Biochemist: The target is a bacterial zinc finger DksA/TraR C4-type domain-containing protein.

Target sequence: MARDLAVSTLERFRKRLEEEQVRLGEIIRDIEAEREEVRLTETSSDRSPDPNTAEGGSLAFEMEKELSLWQNTQDILAMVEESLSRIDEGTYGKCEVCGGSIPVARLDALPYTKLCVDCAASRR

Starting nanobody: QVQLQESGGGLVQAGGSLRLSCAASGNISSEDELGWYRQAPGKEREFVAGIAGDITWYADSVKGRFTISRDNAKNTVYLQMNSLKPEDTAVYYCAAILVLDEYTYWGQGTQVTVSS

Structural biologist: Every structure and outcome here is a computed prediction, untested by experiment.

Biochemist: The first step makes the binder swaps L100I and D101N. What happens?

Structural biologist: In CDR3, Leu100 rests against target Asn72 and Ile76, while Asp101 grazes target Arg123. The predicted effect is negative. No reliable binding pose emerges, and neither swap can be singled out.

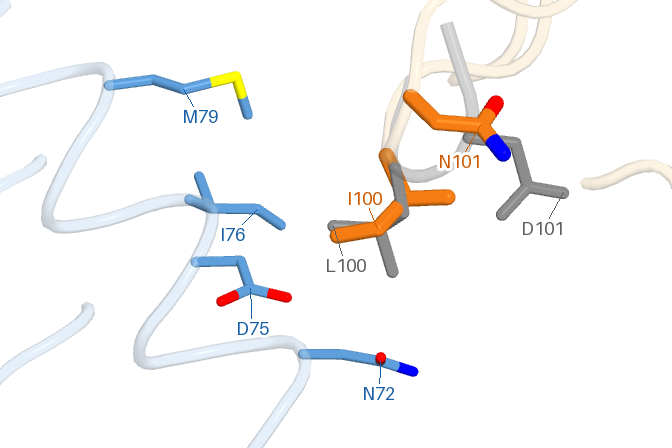
L100I and D101N near target Asn72 and Ile76, with old side chains gray, new ones orange and target residues blue. Here and below, any dashes link polar atoms that lie close in one sampled model; the text follows the consensus of the predictions, so the two can differ.

Biochemist: Back on the starting design, what about W57Q?

Structural biologist: Trp57 in CDR2 lies across target Ala105, Arg106 and Ala109. The swap has a negative predicted effect and leaves the pose uncertain. Glutamine probably cannot cover this helix as a broad ring does.

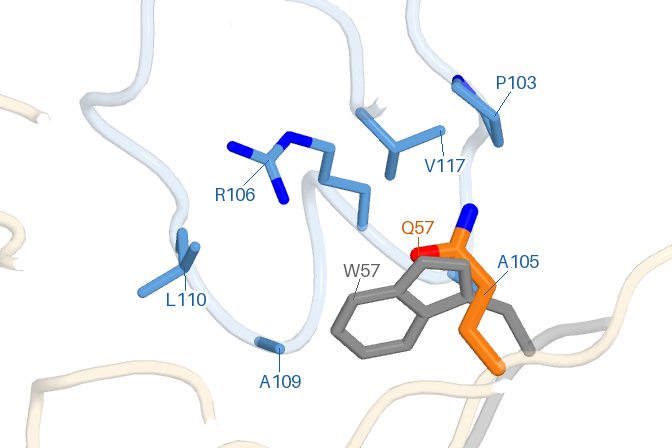
W57Q beside target Ala105, Arg106 and Ala109.

Biochemist: And T104D?

Structural biologist: Thr104 in CDR3 hydrogen-bonds to the backbone of target Ala120. Here the predicted effect is strongly negative, with no dependable pose. Aspartate may fail because it replaces a hydrogen-bond donor with a charge that is costly to bury.

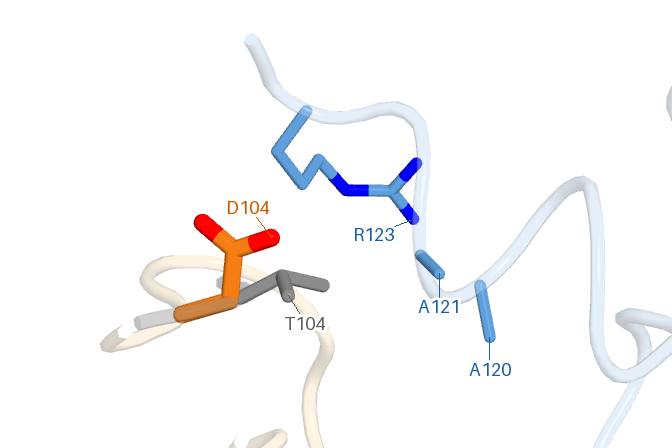
T104D near target Ala120, Ala121 and Arg123.

Biochemist: How does A52L with E102Y fare?

Structural biologist: Ala52 in CDR2 touches target Leu110, and Glu102 in CDR3 brushes target Arg123. The pair's predicted effect is negative, and the binder's placement becomes unclear. Leucine could crowd a snug spot, though either swap may be responsible.

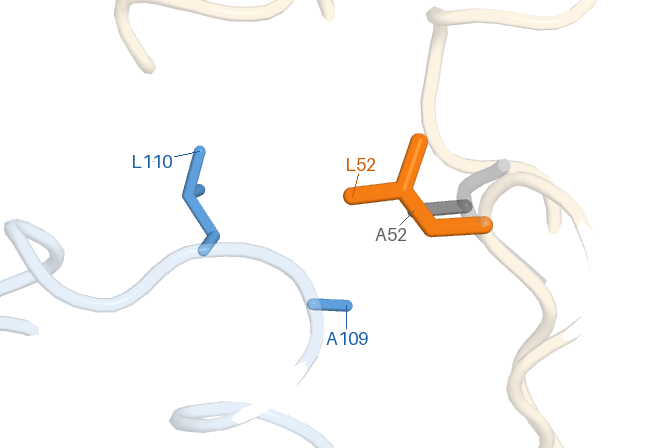
A52L beside target Ala109 and Leu110.

Biochemist: What does V99E do?

Structural biologist: Val99 in CDR3 sits against target Tyr112. The predicted effect is positive, making this the running best. Glu99 meets target Met79 and Thr113, binder Leu100 trades target Asn72 for Met79, and binder Glu102 gains a salt bridge to target Arg123. The benefit may come from the whole loop resettling.

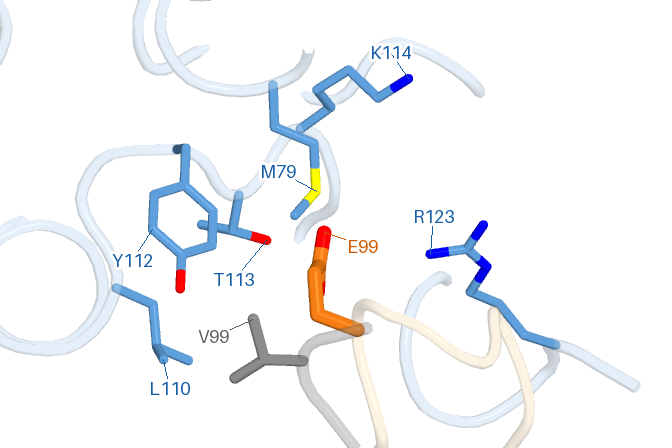
V99E among target Met79, Tyr112 and Thr113.

Biochemist: From there, what about E31F, W57F, I97R and E99V?

Structural biologist: Glu31 in CDR1 has no stable partner, and Trp57 covers its helix patch. In CDR3, Ile97 touches target Ala120 and Ala121, and Glu99 touches target Met79 and Thr113. Together their predicted effect is negative. Phe31 stays unengaged, Phe57 exchanges target Ala109 for Val117, and Val99 returns to target Tyr112. Arg97 approaches target Arg106, so repulsion may contribute, as may undoing the previous swap.

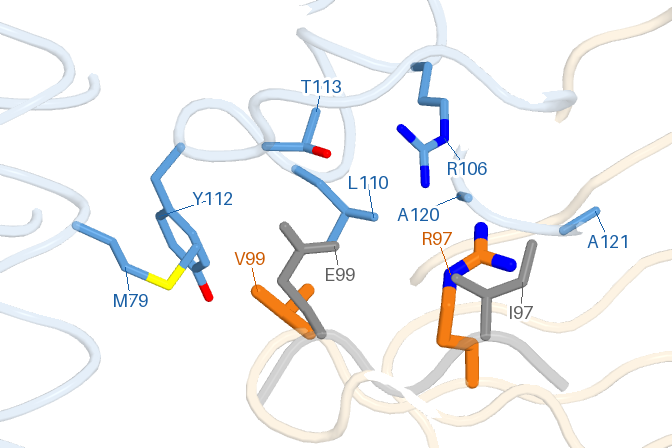
E99V and I97R with target Met79, Arg106, Tyr112 and Ala120.

Biochemist: And I97W with T104D?

Structural biologist: Ile97 contacts target Ala120 and Ala121. Thr104, besides its bond to target Ala120, now touches target Ala121 and pairs backbones with target Arg123. The predicted effect is sharply negative, without a trustworthy pose. T104D is already harmful alone, so tryptophan's share is unknown.

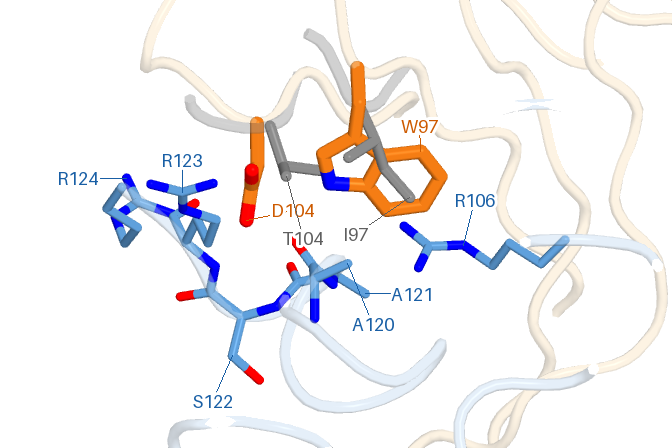
T104D and I97W laid onto the earlier design's pose, near target Ala120, Ala121 and Arg123.

Biochemist: What comes of E33Q?

Structural biologist: Glu33 in CDR1 forms a salt bridge with target Arg106 and leans on target Leu110. This has a large negative predicted effect, and no convincing pose remains. Glutamine is similar in shape but neutral, which suggests the charge is what matters.

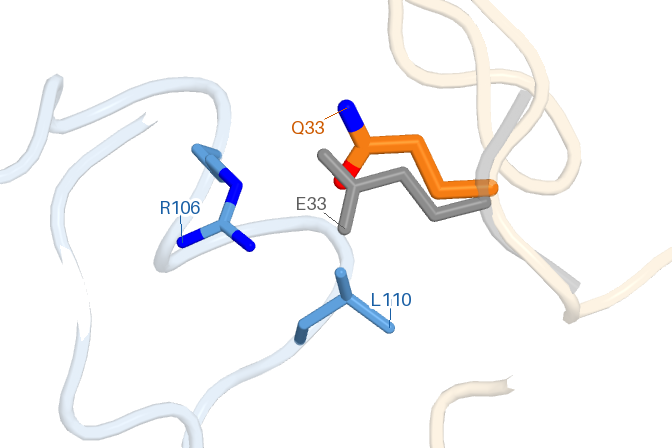
E33Q laid onto the earlier design's pose, beside target Arg106 and Leu110.

Biochemist: How about I55Y and T104Y?

Structural biologist: Ile55 in CDR2 contacts target Asp108 and Ala109, while Thr104 holds target Ala120, Ala121 and Arg123. The predicted effect is heavily negative, with the pose unresolved. Either ring might be too bulky for its site.

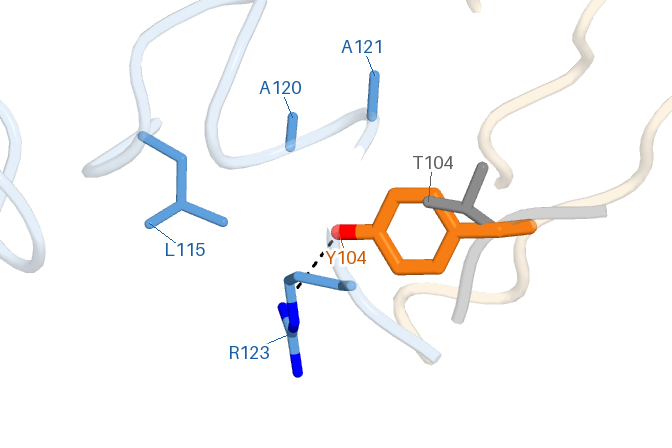
T104Y near target Leu115, Ala120 and Ala121.

Biochemist: And L100G with Y103F?

Structural biologist: Leu100 lies along target Asp75, Ile76 and Met79, and Tyr103 in CDR3 rests on target Arg124. These swaps give a negative predicted effect. Gly100 makes no lasting contact, Phe103 only skims target Arg124, and binder Glu99 loses target Met79. Reduced packing is a plausible cause.

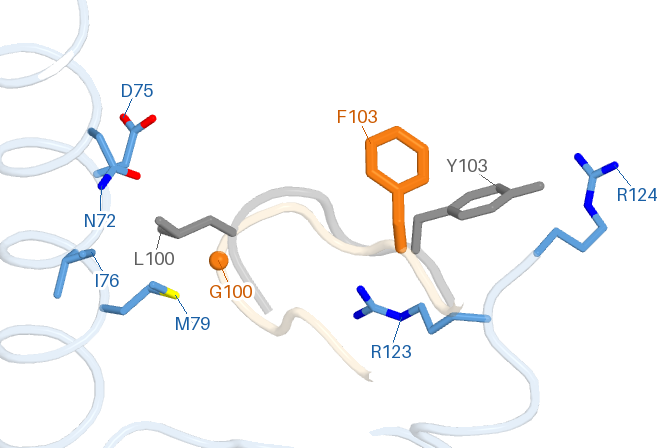
L100G and Y103F with target Asp75, Ile76, Met79 and Arg124.

Biochemist: What happens with E102N and T104Y?

Structural biologist: Glu102 has its salt bridge to target Arg123, and Thr104 its bond to target Ala120. The predicted effect is strongly negative, and the binder cannot be placed reliably. Both interactions are probably lost, but their costs can't be separated.

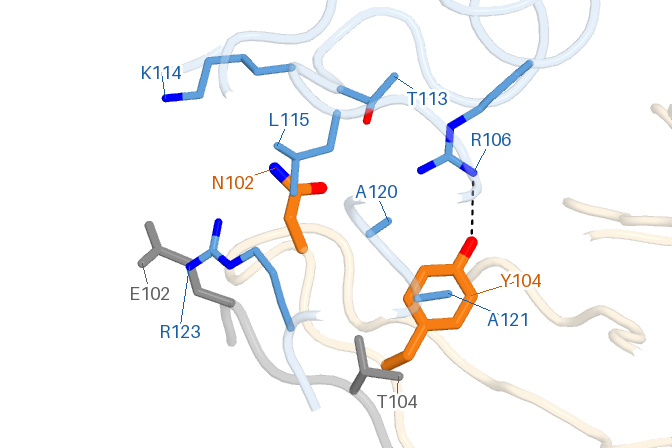
T104Y and E102N near target Ala120 and Arg123.

Biochemist: What about I97R, E99Q, E102P and Y103Q together?

Structural biologist: The old residues touch, respectively, the target's Ala120 and Ala121, Met79 and Thr113, Arg123, and Arg124. The predicted effect is roughly neutral, so the running best stays. Arg97 nears the like charge of target Arg106, Gln99 meets target Ile76, Pro102 loses the salt bridge, and Gln103 disengages. Binder Leu100 regains target Asn72, but the contacts don't explain why so much is tolerated.

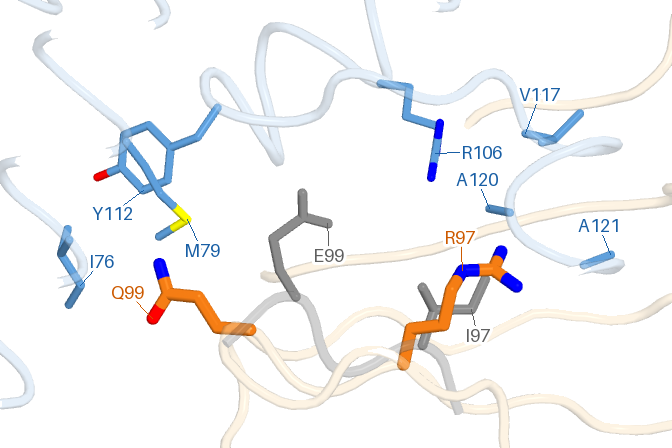
E99Q and I97R with target Ile76, Arg106 and Ala120.

Biochemist: And E33Y with E99N?

Structural biologist: Glu33 pairs with target Arg106, and Glu99 touches target Met79 and Thr113. A large negative predicted effect follows, with no credible pose. As with E33Q, losing the salt bridge could be enough.

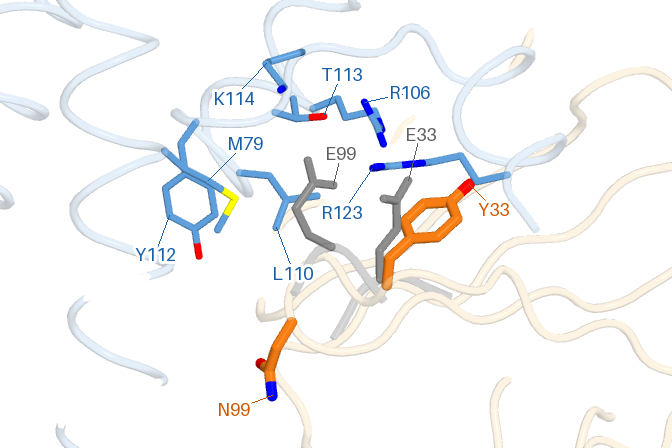
E99N and E33Y laid onto the earlier design's pose, near target Met79, Arg106 and Thr113.

Biochemist: How do E31N, G53S, L98F and Y103V fare?

Structural biologist: Of these residues, spread over all three CDRs, only Tyr103 has a steady partner, target Arg124. The predicted effect is positive, and all four swaps join the running best. Val103 keeps that contact, Asn31 grazes target Leu110, and Ser53 and Phe98 stay unengaged. Binder Glu99 and Thr104 even lose target Met79 and Ala121, respectively, so the contacts leave the gain unexplained.

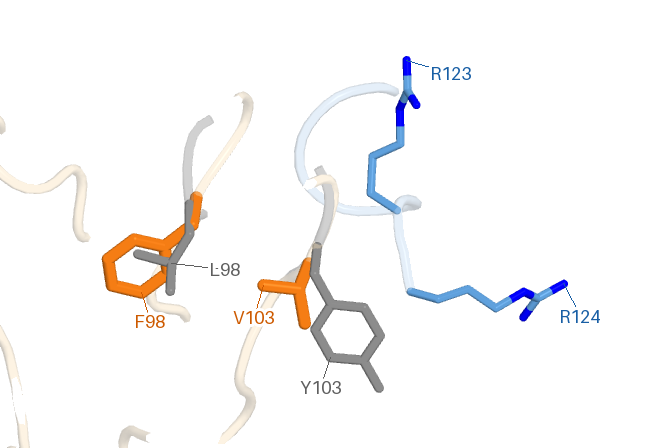
Y103V and L98F with target Arg123 and Arg124.

Biochemist: On that design, what about L100Q and D101R?

Structural biologist: Leu100 touches target Asp75 and Met79, while Asp101 has no regular partner. Their predicted effect is positive, so both carry forward. Gln100 hydrogen-bonds to target Asn72 and lies against Asp75 and Ile76 on the same helix. Arg101 brushes target Asn72, and binder Glu99 recovers target Met79. An amide may suit this partly polar surface, though neither swap is tested alone.

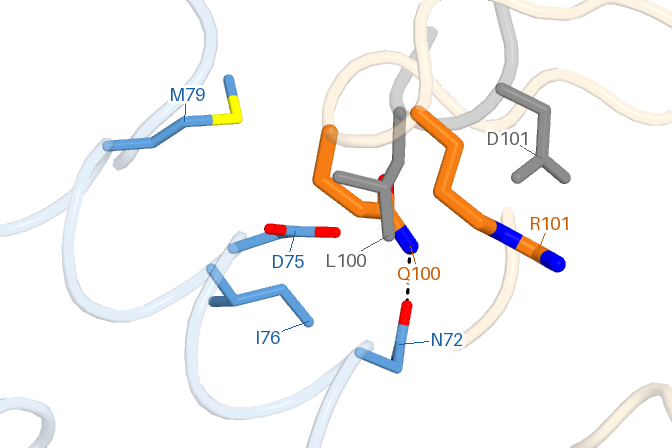
L100Q and D101R beside target Asn72, Asp75, Ile76 and Met79.

Biochemist: And N27S, E33V, R101Q and T104A?

Structural biologist: Asn27 in CDR1 has no stable contact, and Arg101 skims target Asn72. Glu33 and Thr104 hold target Arg106 and Ala120, respectively. The predicted effect is severely negative, leaving the pose in doubt. Valine and alanine can form neither side-chain bond, a likely explanation.

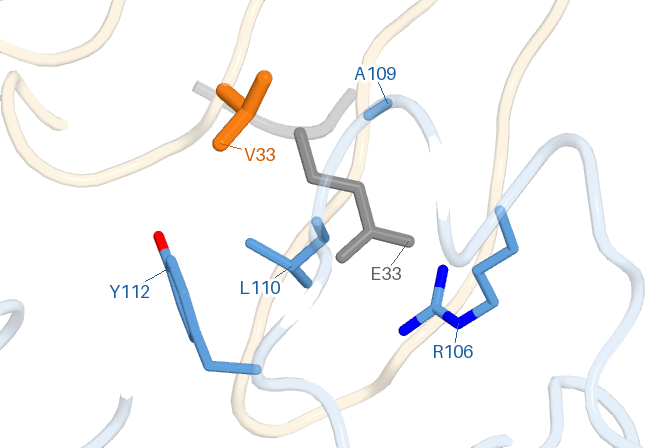
E33V near target Arg106 and Leu110.

Biochemist: What does I97Y do?

Structural biologist: Ile97 sits against target Ala120 and Ala121. The predicted effect comes out negative. Tyr97 touches target Leu115 and Ala120, and binder Gln100 gains contacts with target Asp75 and Met79. However, binder Glu99 loses target Met79, Leu115 and a salt bridge it has by now formed with target Arg106. The ring seems to displace it.

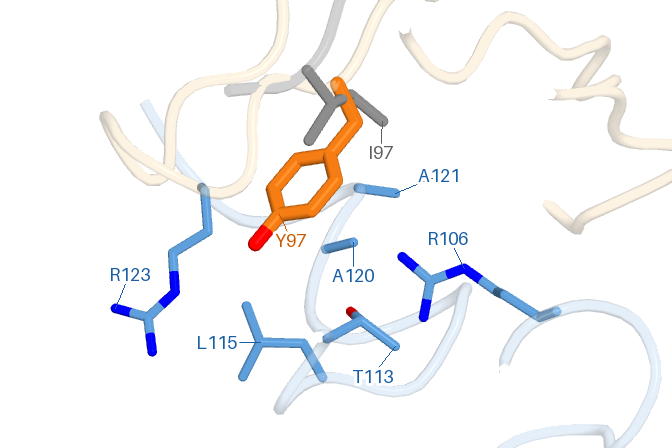
I97Y among target Arg106, Leu115 and Ala120.

Biochemist: And E99Y?

Structural biologist: Glu99 touches target Met79 and Leu115, pairs with target Arg106, and hydrogen-bonds to the target's Thr113 and Lys114 backbone. This swap's predicted effect is negative. Tyr99 keeps the packing and backbone bond and reaches target Arg123, but loses the salt bridge and the Thr113 bond. Binder Gln100 also loses its bond to target Asn72. Extra packing apparently cannot replace those polar links.

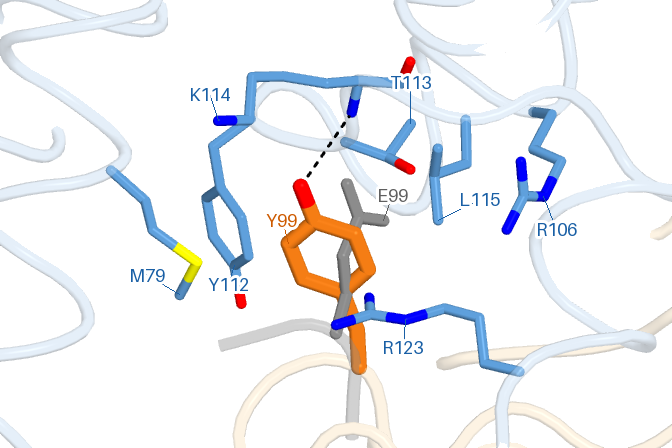
E99Y among target Arg106, Thr113, Lys114 and Arg123.

Biochemist: Which design is best overall?

Structural biologist: The one carrying E31N, G53S, L98F, V99E, L100Q, D101R and Y103V. It is predicted to be far better than the start, with moderate confidence in its interface.

Final sequence: QVQLQESGGGLVQAGGSLRLSCAASGNISSNDELGWYRQAPGKEREFVAGIASDITWYADSVKGRFTISRDNAKNTVYLQMNSLKPEDTAVYYCAAIFEQREVTYWGQGTQVTVSS

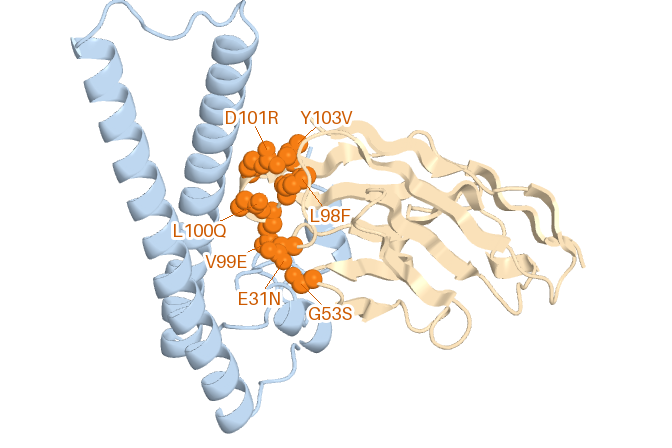
The whole final complex, with the target pale blue, the binder pale orange and side chains that differ from the start as orange spheres.

Biochemist: So what does this target want from a binder?

Structural biologist: Most clearly, the predictions favor binder Glu33, whose charge pairs with target Arg106, and binder Thr104, a small hydrogen-bond donor for the backbone of target Ala120. They also favor glutamate at binder position 99 and, less certainly, glutamine at 100 facing target Asn72.

For packing, they prefer the binder's broad Trp57 over the helix around target Ala109, and its compact Ile97 against target Ala120 and Ala121. Binder Ala52 and Ile55 add contact in CDR2, while framework Tyr37, Phe47 and Trp106, never varied, meet target Val117 and Ala121.

The predictions argue against removing the charge at binder position 33, replacing Thr104, shrinking Trp57, or putting tyrosine at 97 or 99.